# A helical minibinder on a cold-shock domain

Our starting design is a 79-residue minibinder that lays its first and third helices across the strands and neighbouring loops of its target, a cold-shock domain (CSD) protein from Bacillota. Every structure and binding outcome here is computed, not measured.

Target sequence: MKGVVKSFSRLKGYGFIQSEELEHEVFVHYTNIDDMDGFKTLSINDKVEFNYDKNHKRAVHVTKRK

Starting design: MSFEEAMLEVLDDIEESVPDHPEIVSQARSLKREIRRFIAAKAASGSIEGASDVESRFLNRLHSLMRAADKVLEARAKQ

Predicted structure:
């Protein structure tokens, strides 16, 4: 599903994504960012694609979009 | 319901990260109390009118506290 990064702390490695499909923002931890270049960080207003893990209540397989 | 728990966990982490900044800590504690009351109200009634507006206000306050805490931590890293 698609979303936009609303907050992300580079020092703490977590933030929140505004989903286009869910009625709530989704928590993201840096370990769940699939960045092949090794930069596991996000910026505010980055466009992303992700899966929602209902069991762990967070975004997984988060990738930046153009 | 699960994103409210994520907000509480982030607020706990903020309090632990900048314990020497009482304005940030007190705002985090206040927001946690409001979120917990909101969770309890949802559990009691099954739904709350205007819930998305309330949740948006919680998130705005959380995002501001995250930025404030990051500024403190960035300032410490430059020392």
């Amino acid at each position: 599903m698609k979303g936009v990064v609303k907050s992300f702390s580079r020092l703490k490695g977590y933030g929140f994504i505004q989903s286009e499909e869910l009625e709530h923002e989704v928590f993201v931890h840096y370990t769940n960012i699939d960045d092949m270049d090794g930069f596991k960080t996000l910026s505010i207003n980055d466009k992303v694609e992700f899966n929602y893990d209902k069991n762990h209540k967070r975004a997984v397989h988060v990738t930046k979009r153009k | 319901m699960s994103f409210e728990e994520a907000m509480l966990e982030v607020l706990d982490d903020i309090e632990e990260s900048v314990p020497d900044h009482p304005e940030i800590v007190s705002q985090a504690r206040s927001l946690k109390r409001e979120i917990r009351r909101f969770i309890a109200a949802k559990a009691a009634s099954g739904s709350i009118e205007g819930a998305s507006d309330v949740e948006s206000r919680f998130l705005n306050r959380l995002h501001s506290l995250m930025r404030a805490a990051d500024k403190v931590l960035e300032a410490r890293a430059k020392q």

The binder's A6, V10, L62 and M66 cover an aromatic patch formed by target Y14, F16 and F27. Around it, binder D13 forms a salt bridge with target K12, binder H63 hydrogen-bonds to target S7 and E25, and binder D70 to target S9.

Each round alters the parent sequence, meaning the best design so far. Residues belong to the binder unless marked as the target's.

## Round 1

Q: L59, on helix 3, rests against target E25. Is L59->A a favourable change for binding?

A: No, it is predicted to be unfavourable, and the parent sequence stands. The variant has no reliable placement on the target. Alanine probably removes packing that this interface needs.

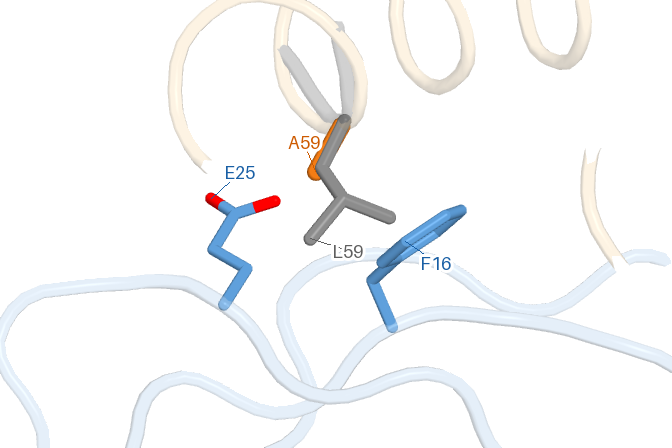
L59->A near target F16 and E25, with the old binder overlaid on the new pose, the old side chain gray, the new one orange and target residues blue. Here and below, any dashes link polar atoms that lie close in one sampled model; some don't hold up in repeat predictions, and the text doesn't count them.

## Round 2

Q: A6, on helix 1, touches target F27. Does A6->L make this a better binder?

A: No, predicted binding is about the same, so alanine stays. Leucine meets the same ring and finds no other partner, which may be why its extra bulk earns nothing.

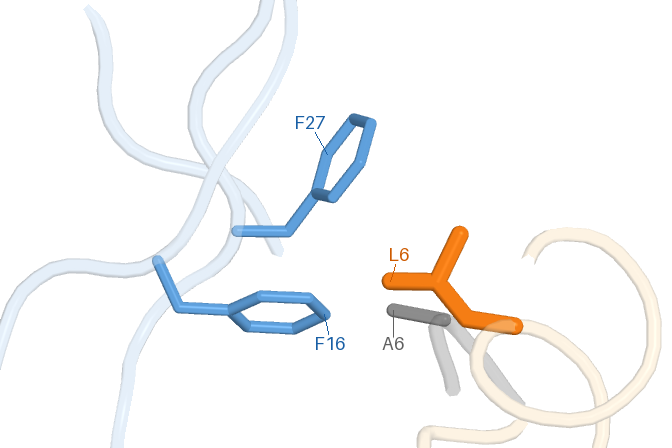
A6->L beside target F16 and F27.

## Round 3

Q: F3, early in helix 1, lies against target H24. Is F3->Y worth pursuing?

A: Not for binding, which is computed to be essentially unchanged, so it is set aside. Tyrosine keeps the contact with target H24, and H63 adds packing against target E25. The extra hydroxyl appears to contribute little.

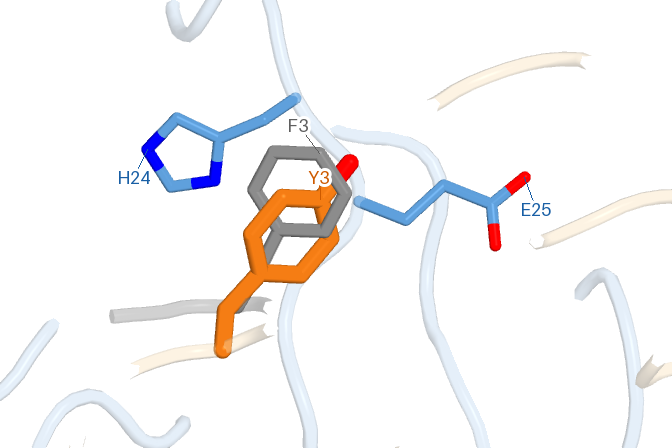
F3->Y with target H24 and E25.

## Round 4

Q: On helix 3, M66 contacts target S7, Y14 and F16, while D70 hydrogen-bonds to target S9. Would M66->L/D70->V bind any differently from the parent sequence?

A: Yes, far more weakly by prediction, and both replacements are dropped. No trustworthy pose emerges. Branched leucine may fit less well than flexible methionine, and the valine side chain cannot hydrogen-bond, but this round cannot divide the blame.

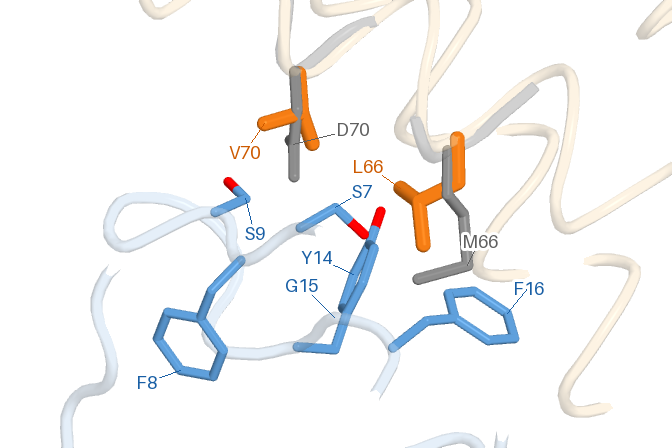
M66->L/D70->V near target S7, S9, Y14 and F16, with the old binder overlaid on the new pose.

## Round 5

Q: M66 sits against target S7, Y14 and F16, and E74, further along helix 3, grazes target L11. Does M66->F/E74->L improve binding, or is it a liability?

A: It is a predicted liability, and we keep the parent sequence. The bound arrangement is uncertain. A rigid ring might crowd the target's aromatics, or leucine might be poorly suited to the rim; neither replacement is tested alone.

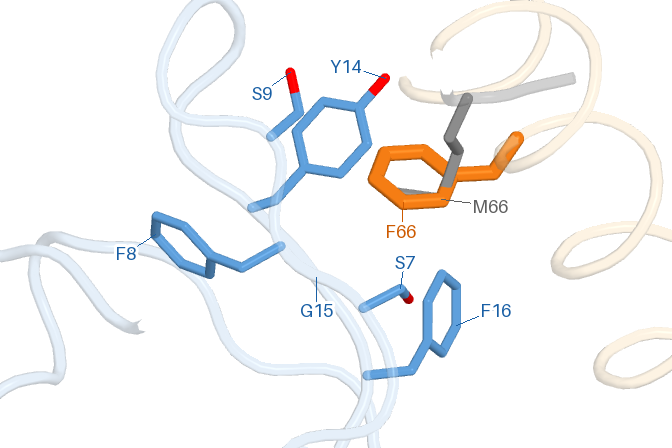
M66->F among target S7, Y14 and F16.

## Round 6

Q: F3 leans on target H24. Does F3->T lose or gain affinity?

A: It is expected to lose affinity, so phenylalanine stays. The new contacts cannot be assigned with confidence. Small, polar threonine plausibly offers too little hydrophobic surface, and it is also less comfortable in a helix.

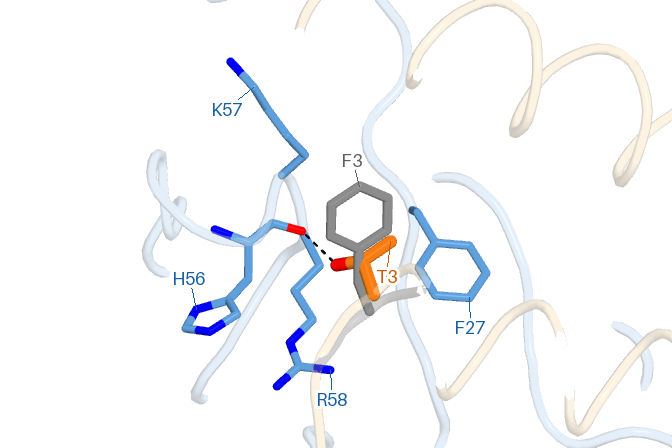
F3->T with target F27, H56, K57 and R58, the old binder overlaid on the new pose.

## Round 7

Q: D70 both touches and hydrogen-bonds to target S9. Is D70->S a favourable change?

A: No, the prediction is unfavourable, and aspartate remains. The binder finds no well-defined position. Serine can hydrogen-bond, but it is shorter and uncharged, so it may be unable to stand in for the carboxylate.

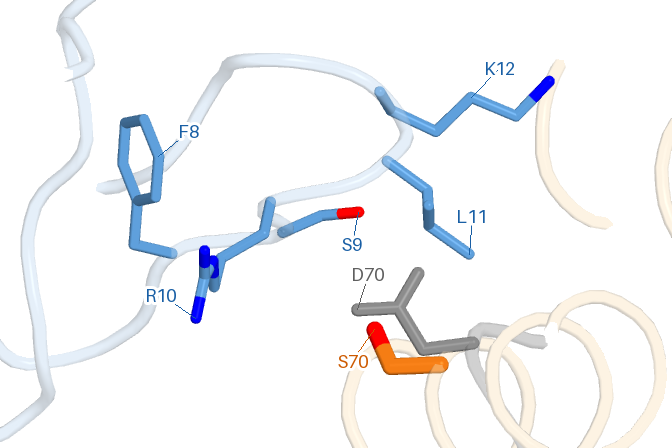
D70->S beside the target stretch from F8 to K12.

## Round 8

Q: V10, on helix 1, nestles among target Y14, F16 and F27. Does V10->L make a better binder?

A: No, a worse one by prediction, and valine is retained. There is no dependable pose to inspect, but the space among these rings may be too snug for a longer side chain.

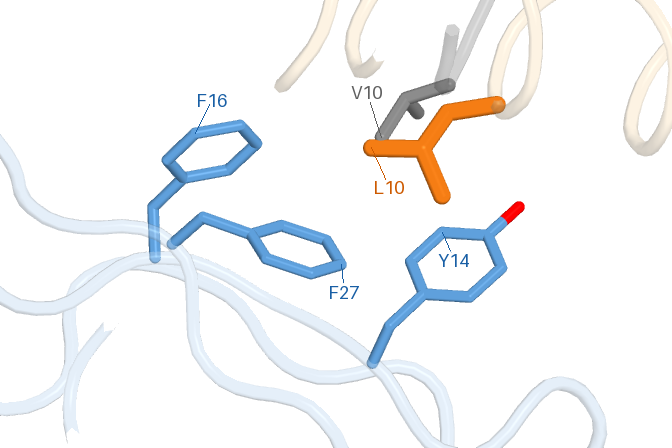
V10->L among target Y14, F16 and F27.

## Round 9

Q: E9, on helix 1, has no lasting contact with the target. Is E9->S worth pursuing?

A: Not for binding; the modelled result is much the same, and the parent sequence stands. Serine also finds no regular partner, so apparently nothing is gained or given up.

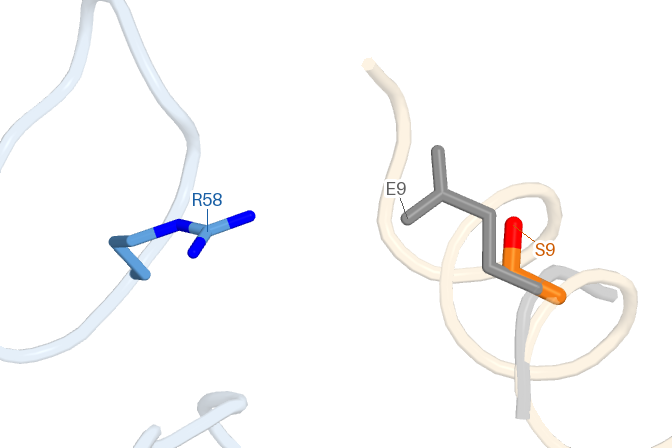
E9->S with target R58.

## Round 10

Q: A6 touches target F27, while E34, on helix 2, has no stable target partner. Would A6->Y/E34->D bind any differently?

A: Yes, it is predicted to bind more strongly, and both replacements enter the parent sequence. Y6 lies against target F16, F27, K57 and R58, and hydrogen-bonds to target R58 and the backbone of target H56. H63 also picks up target K6, while D34 stays unengaged. A ring tipped with a hydroxyl suits a site where aromatic and polar groups meet, making tyrosine the likelier cause, though the pair is not separated.

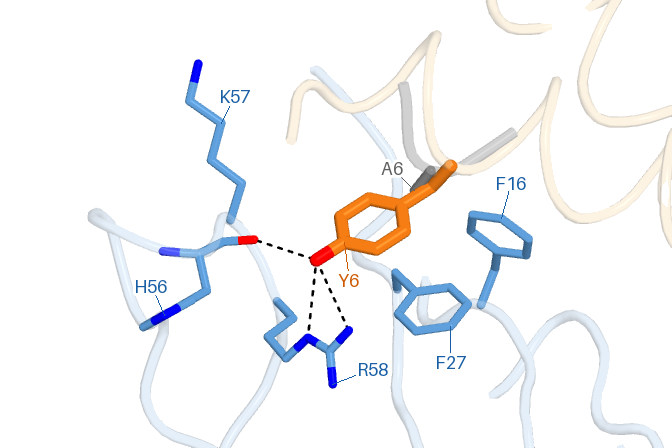
A6->Y among target F16, F27, H56, K57 and R58.

## Round 11

Q: A43, on helix 2, lies away from the interface. Does A43->E improve binding, or is it a liability?

A: Neither; it is computed to be neutral and is not kept. Glutamate makes no consistent target contact either, presumably because it is too distant.

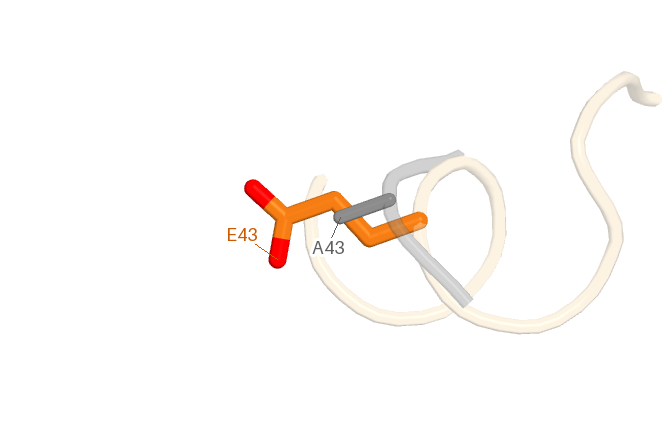
A43->E, with no target residue close enough to draw.

## Round 12

Q: S2, in the loop before helix 1, now only brushes target K57. Does S2->R lose or gain affinity?

A: Neither gain nor loss is predicted, so serine stays. Arginine likewise skims target K57, and F3 loses its contact with target H24. That contact may therefore matter little.

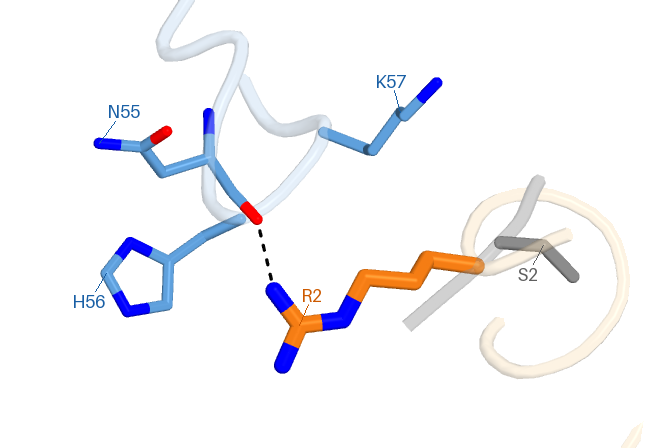
S2->R near target N55, H56 and K57.

## Round 13

Q: E9 still has no regular partner on the target. Is E9->M a favourable change?

A: Yes, it is predicted to be favourable, and it joins the parent sequence. M9 settles against target F27. A long, flexible, nonpolar side chain seems able to use a ring that neither charged glutamate nor short serine engages.

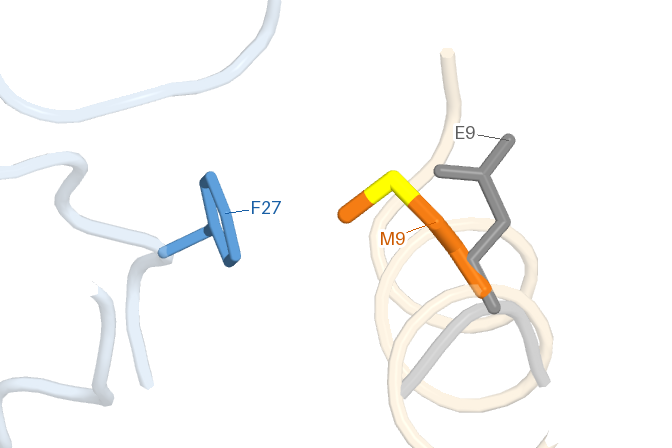
E9->M beside target F27.

## Round 14

Q: V10 now contacts target Y14 and F16. H63, on helix 3, touches target K6, S7 and F16 and hydrogen-bonds to target S7 and E25. Does V10->Y/H63->D make a better binder?

A: No, a far worse one in the prediction, and the pair is discarded. The complex cannot be modelled convincingly. Tyrosine may overfill the valine site, as we suspect leucine does, and aspartate may repel target E25. Either or both could be responsible.

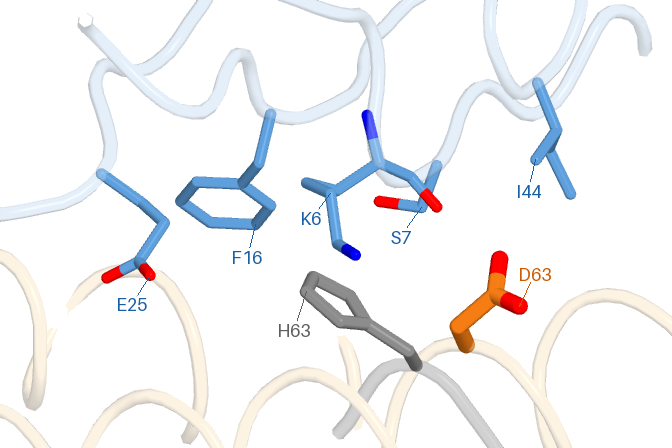
H63->D with target K6, S7, F16, E25 and I44.

## Round 15

Q: F3 now lies against target F16, H24 and E25. Is F3->L worth pursuing?

A: Yes, it is predicted to bind far better and becomes the parent sequence. L3 keeps only target F16, but M7 and L59 now reach that ring too. Leucine may let the helices settle more closely than an aromatic does, while supplying the hydrophobic surface that threonine lacks.

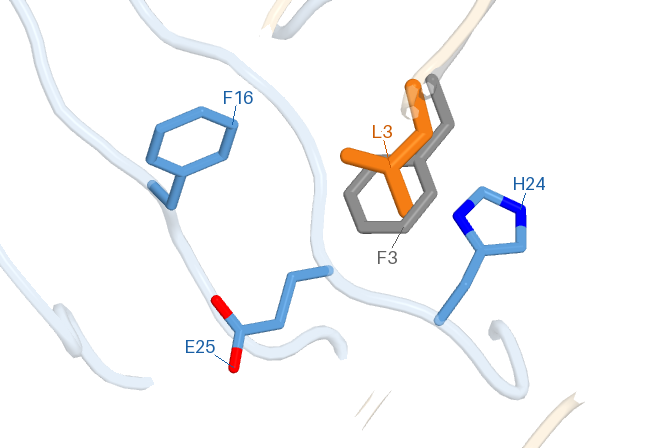
F3->L near target F16, H24 and E25.

## Round 16

Q: S52 and K71, both on helix 3, make no persistent target contacts. Would S52->R/K71->R bind any differently?

A: Yes, it is expected to bind far more weakly, and neither replacement is kept. R52 forms a salt bridge with target E23, R71 remains unengaged, and M7 loses target F16. The new bridge might pull the binder out of position, but the contacts do not explain so large a drop.

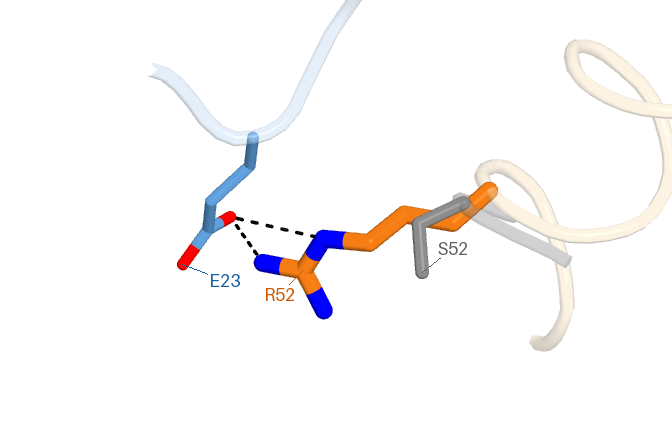
S52->R with target E23.

## Round 17

Q: L59 now rests on target F16 and E25. In this setting, does L59->A improve binding, or is it a liability?

A: Neither; it is predicted to be neutral, and leucine stays. A59 scarcely reaches target E25, while L3 gains target H24. The same replacement is unfavourable in round 1, so the remodelled helix 1 may have made the interface less dependent on L59.

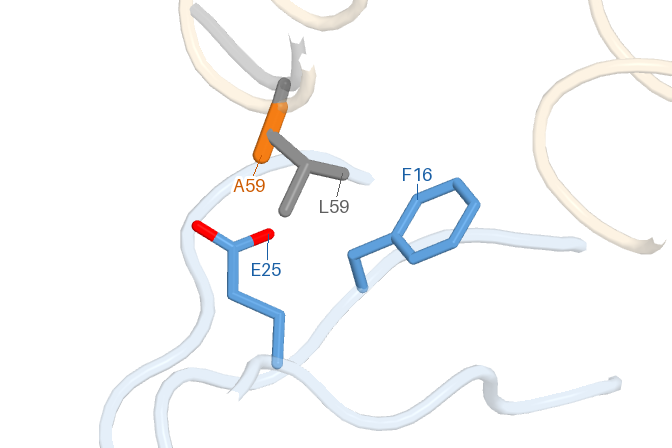
L59->A beside target F16 and E25.

## Round 18

Q: Y6 contacts target F16, F27 and R58 and hydrogen-bonds to the backbone of target H56. Does Y6->F lose or gain affinity?

A: It loses predicted affinity, so tyrosine stays. F6 keeps those packing partners and adds target K57, but the hydrogen bond disappears and M7 loses target F16. Since only the hydroxyl is removed, it likely helps anchor helix 1.

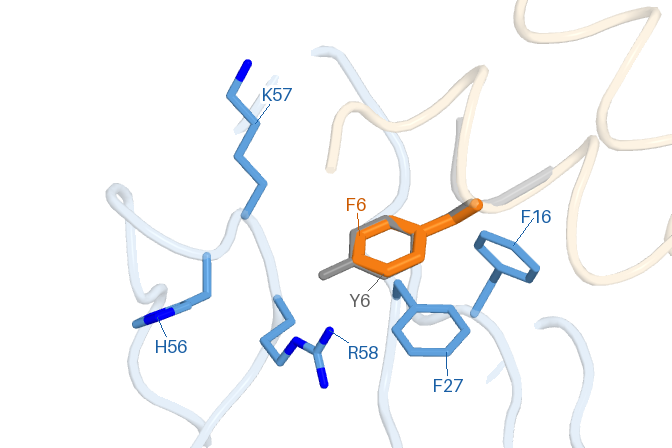
Y6->F among target F16, F27, H56, K57 and R58.

## What this target wants

The best design comes from round 15 and carries F3->L/A6->Y/E9->M/E34->D. It is predicted to bind far better than the start, with a confidently modelled interface.

Final design: MSLEEYMLMVLDDIEESVPDHPEIVSQARSLKRDIRRFIAAKAASGSIEGASDVESRFLNRLHSLMRAADKVLEARAKQ

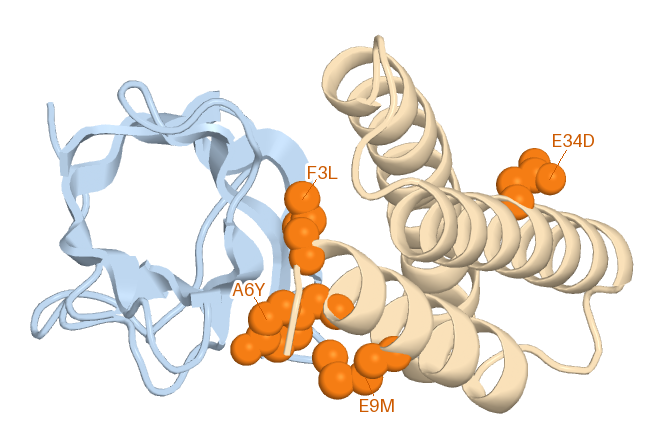
The whole final complex, with the target pale blue, the binder pale orange and side chains that differ from the start as orange spheres.

The predictions favour close hydrophobic cover of target Y14, F16 and F27, centred on F16. On helix 1, that means leucine at position 3, methionine at 9 and compact valine at 10, supported by M7. Position 6 does best with tyrosine, which combines ring packing with a hydrogen bond to the target backbone. On helix 3, L62 and M66 complete the cover, along with L59, whose importance depends on the surrounding sequence.

Around that centre, the favoured design keeps its polar partners: D13 with target K12 and Y14, S17 with target K12, H63 with target S7 and E25, and D70 with target S9. Of these, only D70 is tested alone. R67 and L73 add packing against target I44 and L11, respectively.

The predictions argue against threonine at position 3, phenylalanine in place of Y6, extra bulk at 10 and serine at 70. Replacements of H63 and M66, and arginines at 52 and 71, also fare poorly, though only pairs are tried. A new salt bridge is no guarantee of progress; the modelled gains all accompany fuller packing on the target's aromatic patch.